Client: How does a nanobody grip a site that mixes acidic side chains with greasy and aromatic ones? The target is a HicB family antitoxin from a type II toxin-antitoxin system of Eubacteriales.

Target: MDKLYYPAIMHPEDEGGYSVWLHDVSGCISQGETLPEAVENIKDALGLYYEDAAEGKSTLPAPSAPNGAELESGEFVVMIEFSPSEYLKASSTKAVKKTLSIPAWLNNMAEAQQLNFSAVLQSALVERLNAGLSE

Starting nanobody: QVQLVESGGGLVQAGGSLRLSCAASGSIIGIKSQGWYRQAPGKQRDFLAVIGKRRHPKYADSVKGRFTISRDNAKNTAYLQMNSLKVEDTAVYYCAARANSGGAGFYWGQGTQVTVSS

Predicted complex (target, then binder):
């Protein structure tokens, strides 16, 4: 249910390698010196497009059927599997920036004690989430 | 972090030309692709063109033959040459880039207004 399959157009280049783009996600392009490299690179590009869409900066179109793409001579379609849940799990250890506001008095006290704001926030979020699960 | 700054927008008569620039700055390890989008009031942001490091540019059907994207990798700058402009090309034009800056990211510029008068 969570898996999406986007048709990617592979274009062999005269000097070797491939140009690749997603049929349904305009502007999502990449390249590779080999087919496996091009596939991995377009998957990485799709992940960044998903992050941008999840932040509300753009929309991620639904995949279309692979036979809807017009192909030039030598081009072929590769279906790119994408799972939002698996992508989020794979990136779960990466830091995510959040811009927050706190009262000045609290900020000044925390800075005076040289607290690690990120570590404190992470601990508090984990505790809150675990409390919800334990209820 | 990567910052993108568009320039070259303005007022132009129908049938005329404009050249937009998008300069990337900041902590840039490499630019994977640069592209152009536009948004007219009350409409969604539309894709126009995109170019990779050594790749064929890709264009939206609505601008093929009139718009040409290019990039100068030494300056981390992308260009959009817009010819045969029509009133319906009036919009805010945004550049975007997929870049590595200590981690892969997708970045937008602030936009530049293009107005095509009849």
């Amino acid at each position: 249910m969570d898996k999406l399959y986007y048709p990617a157009i592979m274009h062999p280049e005269d000097e070797g390698g491939y140009s690749v783009w997603l049929h349904d996600v305009s502007g999502c392009i990449s390249q590779g010196e080999t087919l496996p490299e091009a596939v991995e690179n377009i998957k990485d590009a799709l992940g960044l497009y998903y992050e941008d869409a999840a932040e509300g900066k753009s929309t991620l179109p639904a995949p279309s059927a692979p036979n809807g793409a017009e192909l030039e001579s030598g081009e072929f379609v590769v279906m790119i599997e994408f799972s939002p849940s698996e992508y989020l799990k794979a990136s779960s250890t990466k830091a995510v920036k959040k811009t927050l506001s706190i009262p000045a008095w609290l900020n000044n006290m925390a800075e005076a004690q040289q607290l690690n704001f990120s570590a404190v926030l992470q601990s508090a979020l984990v505790e809150r989430l675990n409390a919800g699960l334990s209820e | 972090q990567v910052q993108l700054v568009e320039s070259g927008g303005g007022l132009v008569q129908a049938g005329g030309s404009l050249r937009l620039s998008c300069a990337a700055s900041g902590s840039i390890i490499g630019i994977k692709s640069q592209g152009w989008y536009r948004q007219a009031p009350g409409k969604q942001r539309d894709f126009l063109a995109v170019i990779g490091k050594r790749r064929h540019p890709k264009y939206a059907d609505s601008v093929k033959g009139r718009f040409t994207i290019s990039r100068d990798n030494a300056k981390n700058t992308a260009y959009l040459q817009m010819n045969s402009l029509k009133v319906e090309d009036t919009a805010v034009y945004y550049c975007a880039a997929r870049a590595n800056s200590g981690g892969a990211g997708f970045y937008w510029g602030q936009g530049t207004q293009v107005t095509v008068s009849s």

Consultant: It has to cover nonpolar surface while leaving buried polar groups with partners. Here that means the target's strands around W21, I29 and Q31, nearby glutamates, and a helix bearing A45, L48, Y49 and D52. Numbering is sequential along each chain, with no antibody scheme. Every structure and binding verdict here is computed rather than measured. The best design so far is the template for each step.

Client: Take H56Y in CDR2, where histidine hydrogen-bonds to the target's E13. Is binding predicted to improve?

Consultant: Yes, and Y56 enters the template. It lies against the target's H11, S19 and W21 and hydrogen-bonds to E72. The larger ring probably covers this partly aromatic patch better.

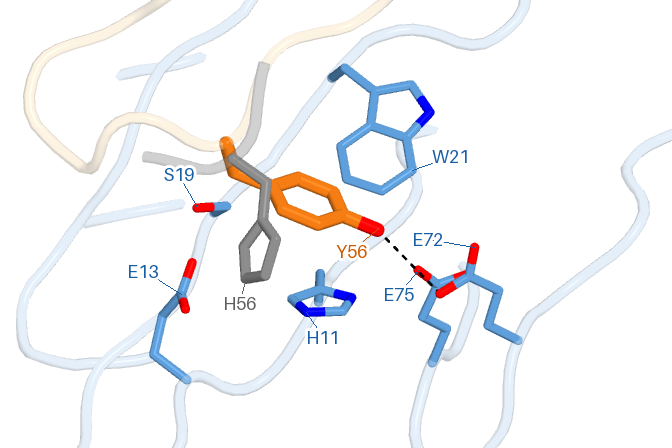
H56Y near target H11, S19, W21 and E72, with the old side chain gray, the new one orange and target residues blue. Throughout, dashed lines are the polar contacts of just the one model drawn; the text counts only contacts that most of the models share.

Client: R54 in CDR2 forms salt bridges with the target's E15 and E33, hydrogen-bonds to the G16 backbone and touches E13 and Q31. Does R54D tighten or loosen the modelled complex?

Consultant: It loosens it greatly, leaving no reliable pose. This template seems to depend on arginine's network, and aspartate brings negative charge toward glutamates.

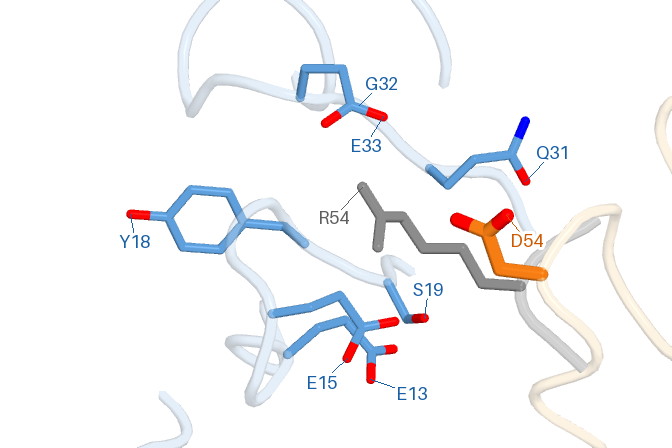
R54D laid onto the earlier pose, near target E13, E15 and E33.

Client: K53 in CDR2 rests against the target's Q31. Claim: K53H is a better predicted binder. Agree or disagree?

Consultant: Disagree; it comes out worse. Histidine only grazes Q31, perhaps because its ring cannot follow that surface as a flexible chain can.

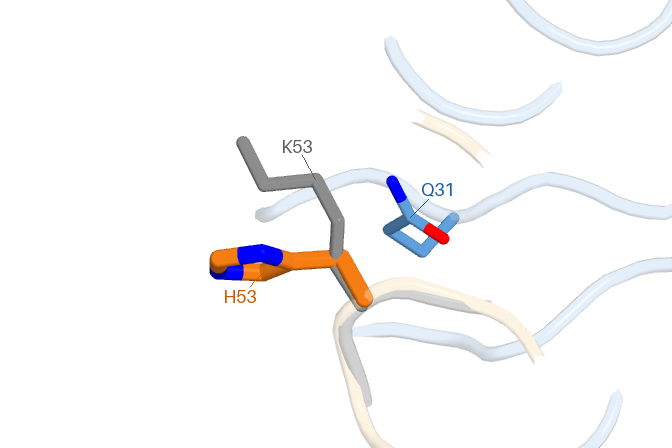
K53H beside target Q31.

Client: R54N puts a neutral amide in place of the arginine bridging to the target's E15 and E33. Is predicted binding better?

Consultant: No, far worse, with no dependable placement. Avoiding negative charge is not enough, so this template probably needs arginine's reach or positive charge.

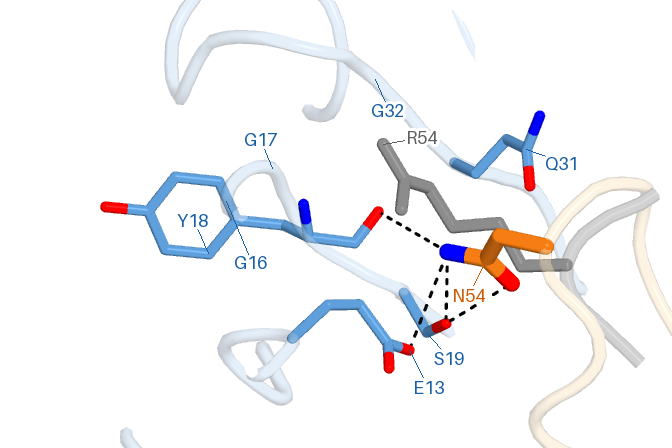
R54N near target E13, G16 and Q31.

Client: In CDR3, A104 brushes the target's L48, and F106 lies against Y49 and D52. Does A104K/F106R tighten or loosen the computed complex?

Consultant: It loosens it. R106 hydrogen-bonds to Y49, forms a salt bridge with D52 and touches L48, but K104 approaches the target's like-charged K57. Binder W108 loses its bond to D52, and K53 its contact with Q31. Repulsion may contribute, though the swaps are not separated.

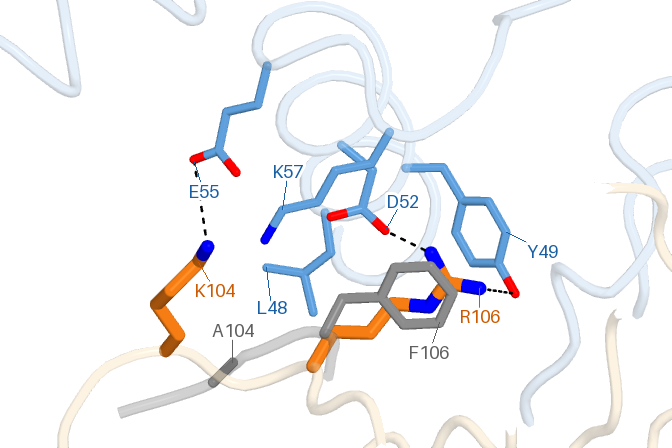
A104K/F106R near target L48, Y49, D52 and K57.

Client: K53E reverses the charge of the lysine resting on the target's Q31. Claim: predicted binding improves.

Consultant: Agree, and E53 is kept. It still contacts Q31. Binder R54 gains a backbone hydrogen bond to Q31 but loses its bridge to E15, while framework Y37 bonds to the target's S26 backbone. The loop may settle better, though these contacts do not clearly explain the gain.

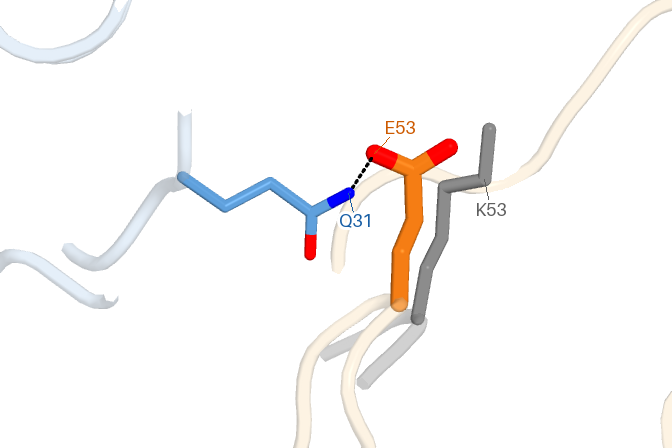
K53E beside target Q31, with the old binder laid onto the new pose.

Client: R54 now bonds to the target's G16, Q31 and E33 and touches E13. Is R54T expected to bind better?

Consultant: No, far worse. Threonine makes no lasting contact, the binder shifts, and its Y37 lets go of the target's S26. Threonine is probably too short to anchor this loop unaided.

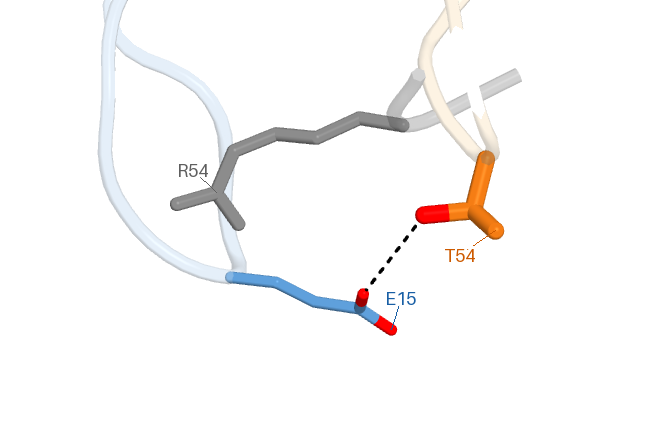
R54T near target E15, with the old binder laid onto the new pose.

Client: In CDR3, R98 hydrogen-bonds to the target's S30 and I29 backbone and leans on A45 and L48. G103 has no stable contact. Does R98S/G103T tighten or loosen the modelled complex?

Consultant: It loosens it severely, and no trustworthy pose emerges. Serine may leave the helix uncovered, or threonine may restrict a flexible loop.

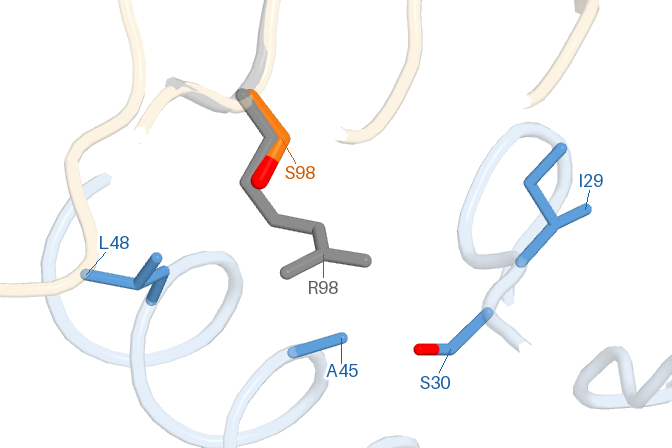
R98S laid onto the earlier pose, near target I29, S30, A45 and L48.

Client: Consider R54D with E53 present, replacing the arginine bonded to the target's G16, Q31 and E33. Claim: it improves predicted binding.

Consultant: Disagree; it is far worse, with no credible pose. E53 apparently cannot make up for losing arginine's bonds.

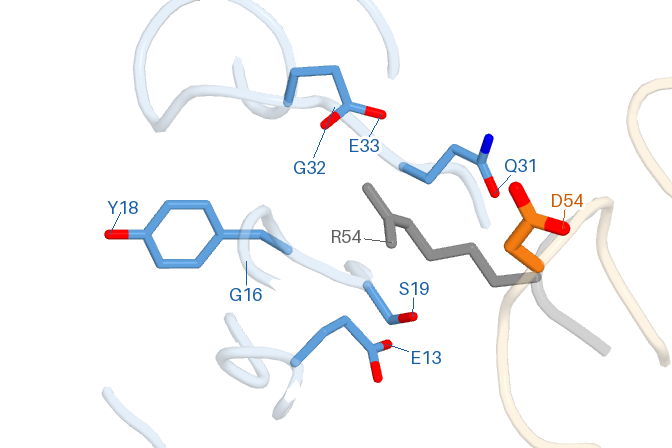
R54D laid onto the earlier pose, near target G16, Q31 and E33.

Client: K58 in CDR2 touches the target's W21, and F106 still meets Y49 and D52. Is K58L/F106R predicted to bind better?

Consultant: Yes, and both carry forward. L58 contacts W21 and I29, a nonpolar pair that should suit leucine. R106 lies along the target's Y49 and D52, with a hydrogen bond to the former and a salt bridge to the latter. Binder R54 adds contacts with G17 and the Y18 backbone, while binder S33 leaves I29. Neither swap can take sole credit.

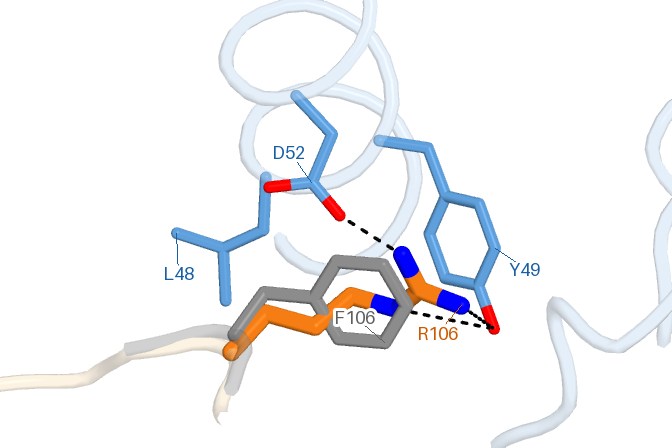
F106R beside target L48, Y49 and D52.

Client: R106G removes that side chain from the target's Y49 and D52. Is the modelled complex tighter or looser?

Consultant: Much looser. Glycine merely skims the target's L48, the pose moves, and binder R98 loses I29, S30 and A45. A substantial side chain at 106 seems to brace CDR3 against the helix.

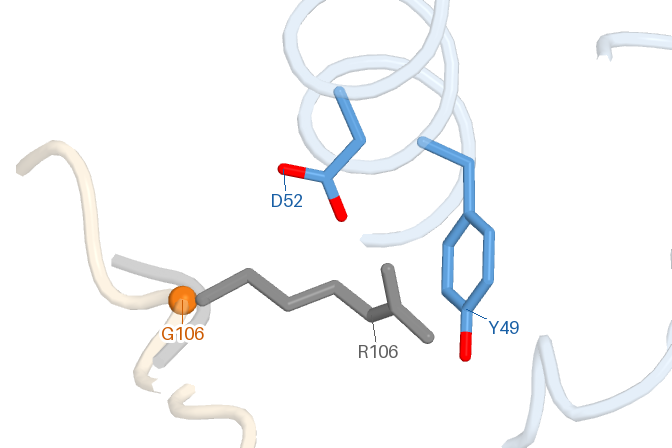
R106G beside target Y49 and D52.

Client: G52 in CDR2 only brushes the target's I29. Claim: G52R is the better predicted binder.

Consultant: Disagree; it is far worse, and no convincing arrangement remains. Arginine is probably too large for the space against the strands.

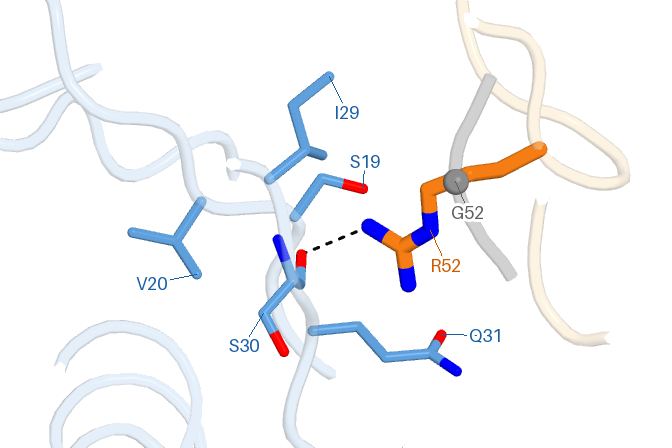
G52R near target S19, I29, S30 and Q31.

Client: Take K32N/G52N/R54D/R98I. K32 in CDR1 has no steady partner, and G52 grazes the target's I29. R54 bonds to E33, Q31 and nearby backbone, while R98 spans I29, S30, A45 and L48. Is predicted binding better?

Consultant: Yes, and all four join the template. N32 hydrogen-bonds to the target's S30. N52 bonds to S19 and the S30 backbone and touches I29. I98 nestles against A45, L48 and Y49, and binder Y37 bonds to Y49. D54 touches Q31 and E13, despite sharing E13's charge. Plausibly the asparagines take over the anchoring while isoleucine fits the greasy helix face. A swap that fails alone can be tolerated in company, which does not show that D54 itself helps.

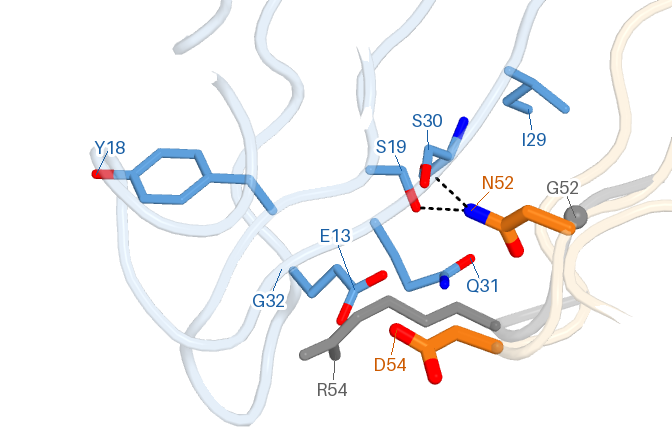
R54D/G52N near target E13, S19, I29, S30 and Q31.

Client: R106 hydrogen-bonds to the target's Y49 and pairs with D52. Does R106L tighten or loosen the computed complex?

Consultant: Neither; it is about the same, so R106 stays. Leucine covers the target's L48, Y49 and D52. Nonpolar packing apparently substitutes for the polar bonds, suggesting that bulk matters more here than charge.

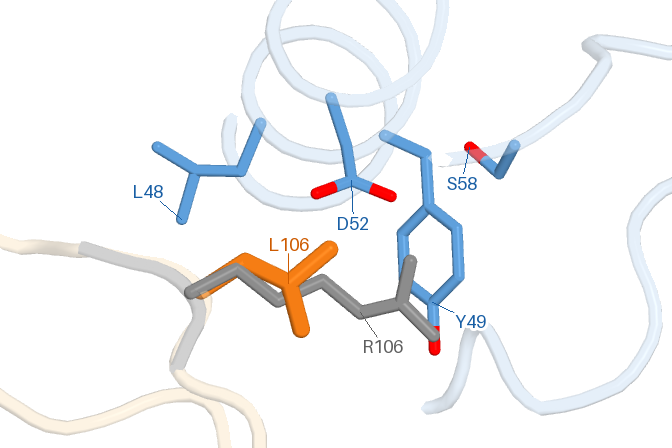
R106L beside target L48, Y49 and D52.

Client: N52 bonds to the target's S19 and S30, and G105 in CDR3 skims L48. Claim: N52L/G105R improves predicted binding.

Consultant: Disagree; it is far worse. L52 touches the target's S19, I29, S30 and Q31 but cannot make asparagine's hydrogen bonds, and R105 hardly meets L48. Binder E53 loses its backbone bond to Q31, although Y56 gains bonds to H11 and E75. Covering polar groups without partners may be costly, but R105 could also be responsible.

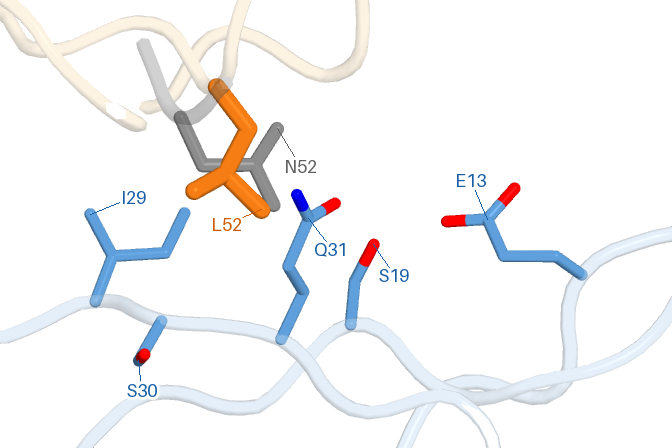
N52L near target S19, I29, S30 and Q31.

Client: I98 sits against the target's A45, L48 and Y49, and G105 brushes L48. Is I98N/G105W expected to bind better?

Consultant: No, far worse. N98 only grazes L48, and W105 scarcely reaches the target's G27 and D52. The pose shifts: binder G102 and G103 gain backbone bonds to I29 and G27, but binder N32, Y37 and N52 lose their bonds to S30, Y49 and S19. Lost nonpolar contact, added bulk, or both may displace the loop.

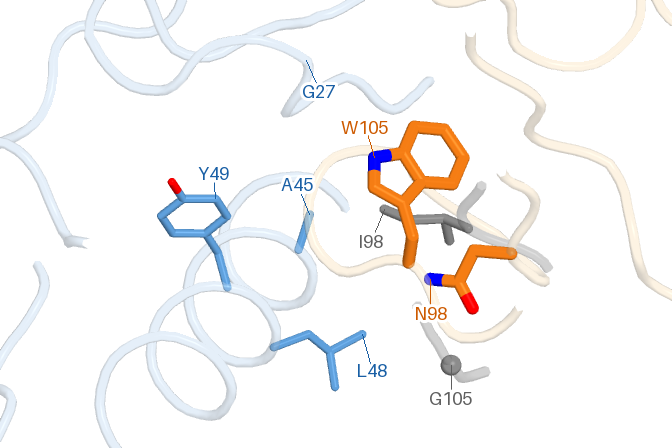
I98N/G105W near target G27, A45, L48 and Y49.

Client: Which design comes out best overall?

Consultant: The template carrying K32N/G52N/K53E/R54D/H56Y/K58L/R98I/F106R. Its predicted binding is far better than the start's, and its modelled interface is confident.

Final nanobody: QVQLVESGGGLVQAGGSLRLSCAASGSIIGINSQGWYRQAPGKQRDFLAVINEDRYPLYADSVKGRFTISRDNAKNTAYLQMNSLKVEDTAVYYCAAIANSGGAGRYWGQGTQVTVSS

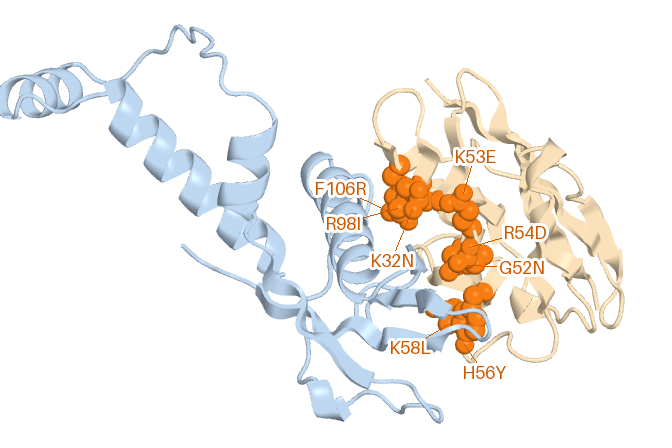
The final complex, with the target pale blue, the binder pale orange and side chains that differ from the start as orange spheres.

Client: So what does this target want from a binder?

Consultant: On the strands, the predictions favor tyrosine at binder 56 against H11, S19 and W21, and glutamate at 53 beside Q31. They also favor small hydrogen-bonding amides at 32 and 52 for S30 and S19, and leucine at 58 over W21 and I29, though these arrive only in combinations. Binder F47 and V50 cover the target's S26, G27 and I29.

On the helix, the favored design places nonpolar I98 against A45, L48 and Y49, and a sizeable residue at 106, either arginine or leucine. Framework Y37 and W108 supply hydrogen bonds to the target's Y49 and D52.

The predictions argue against glycine at binder 106, arginine at 52, histidine at 53, and replacing R54 without other anchors. Less certainly, because the swaps come paired, they disfavor leucine at 52, small polar residues at 98, bulk at 105 and lysine at 104 near the target's K57.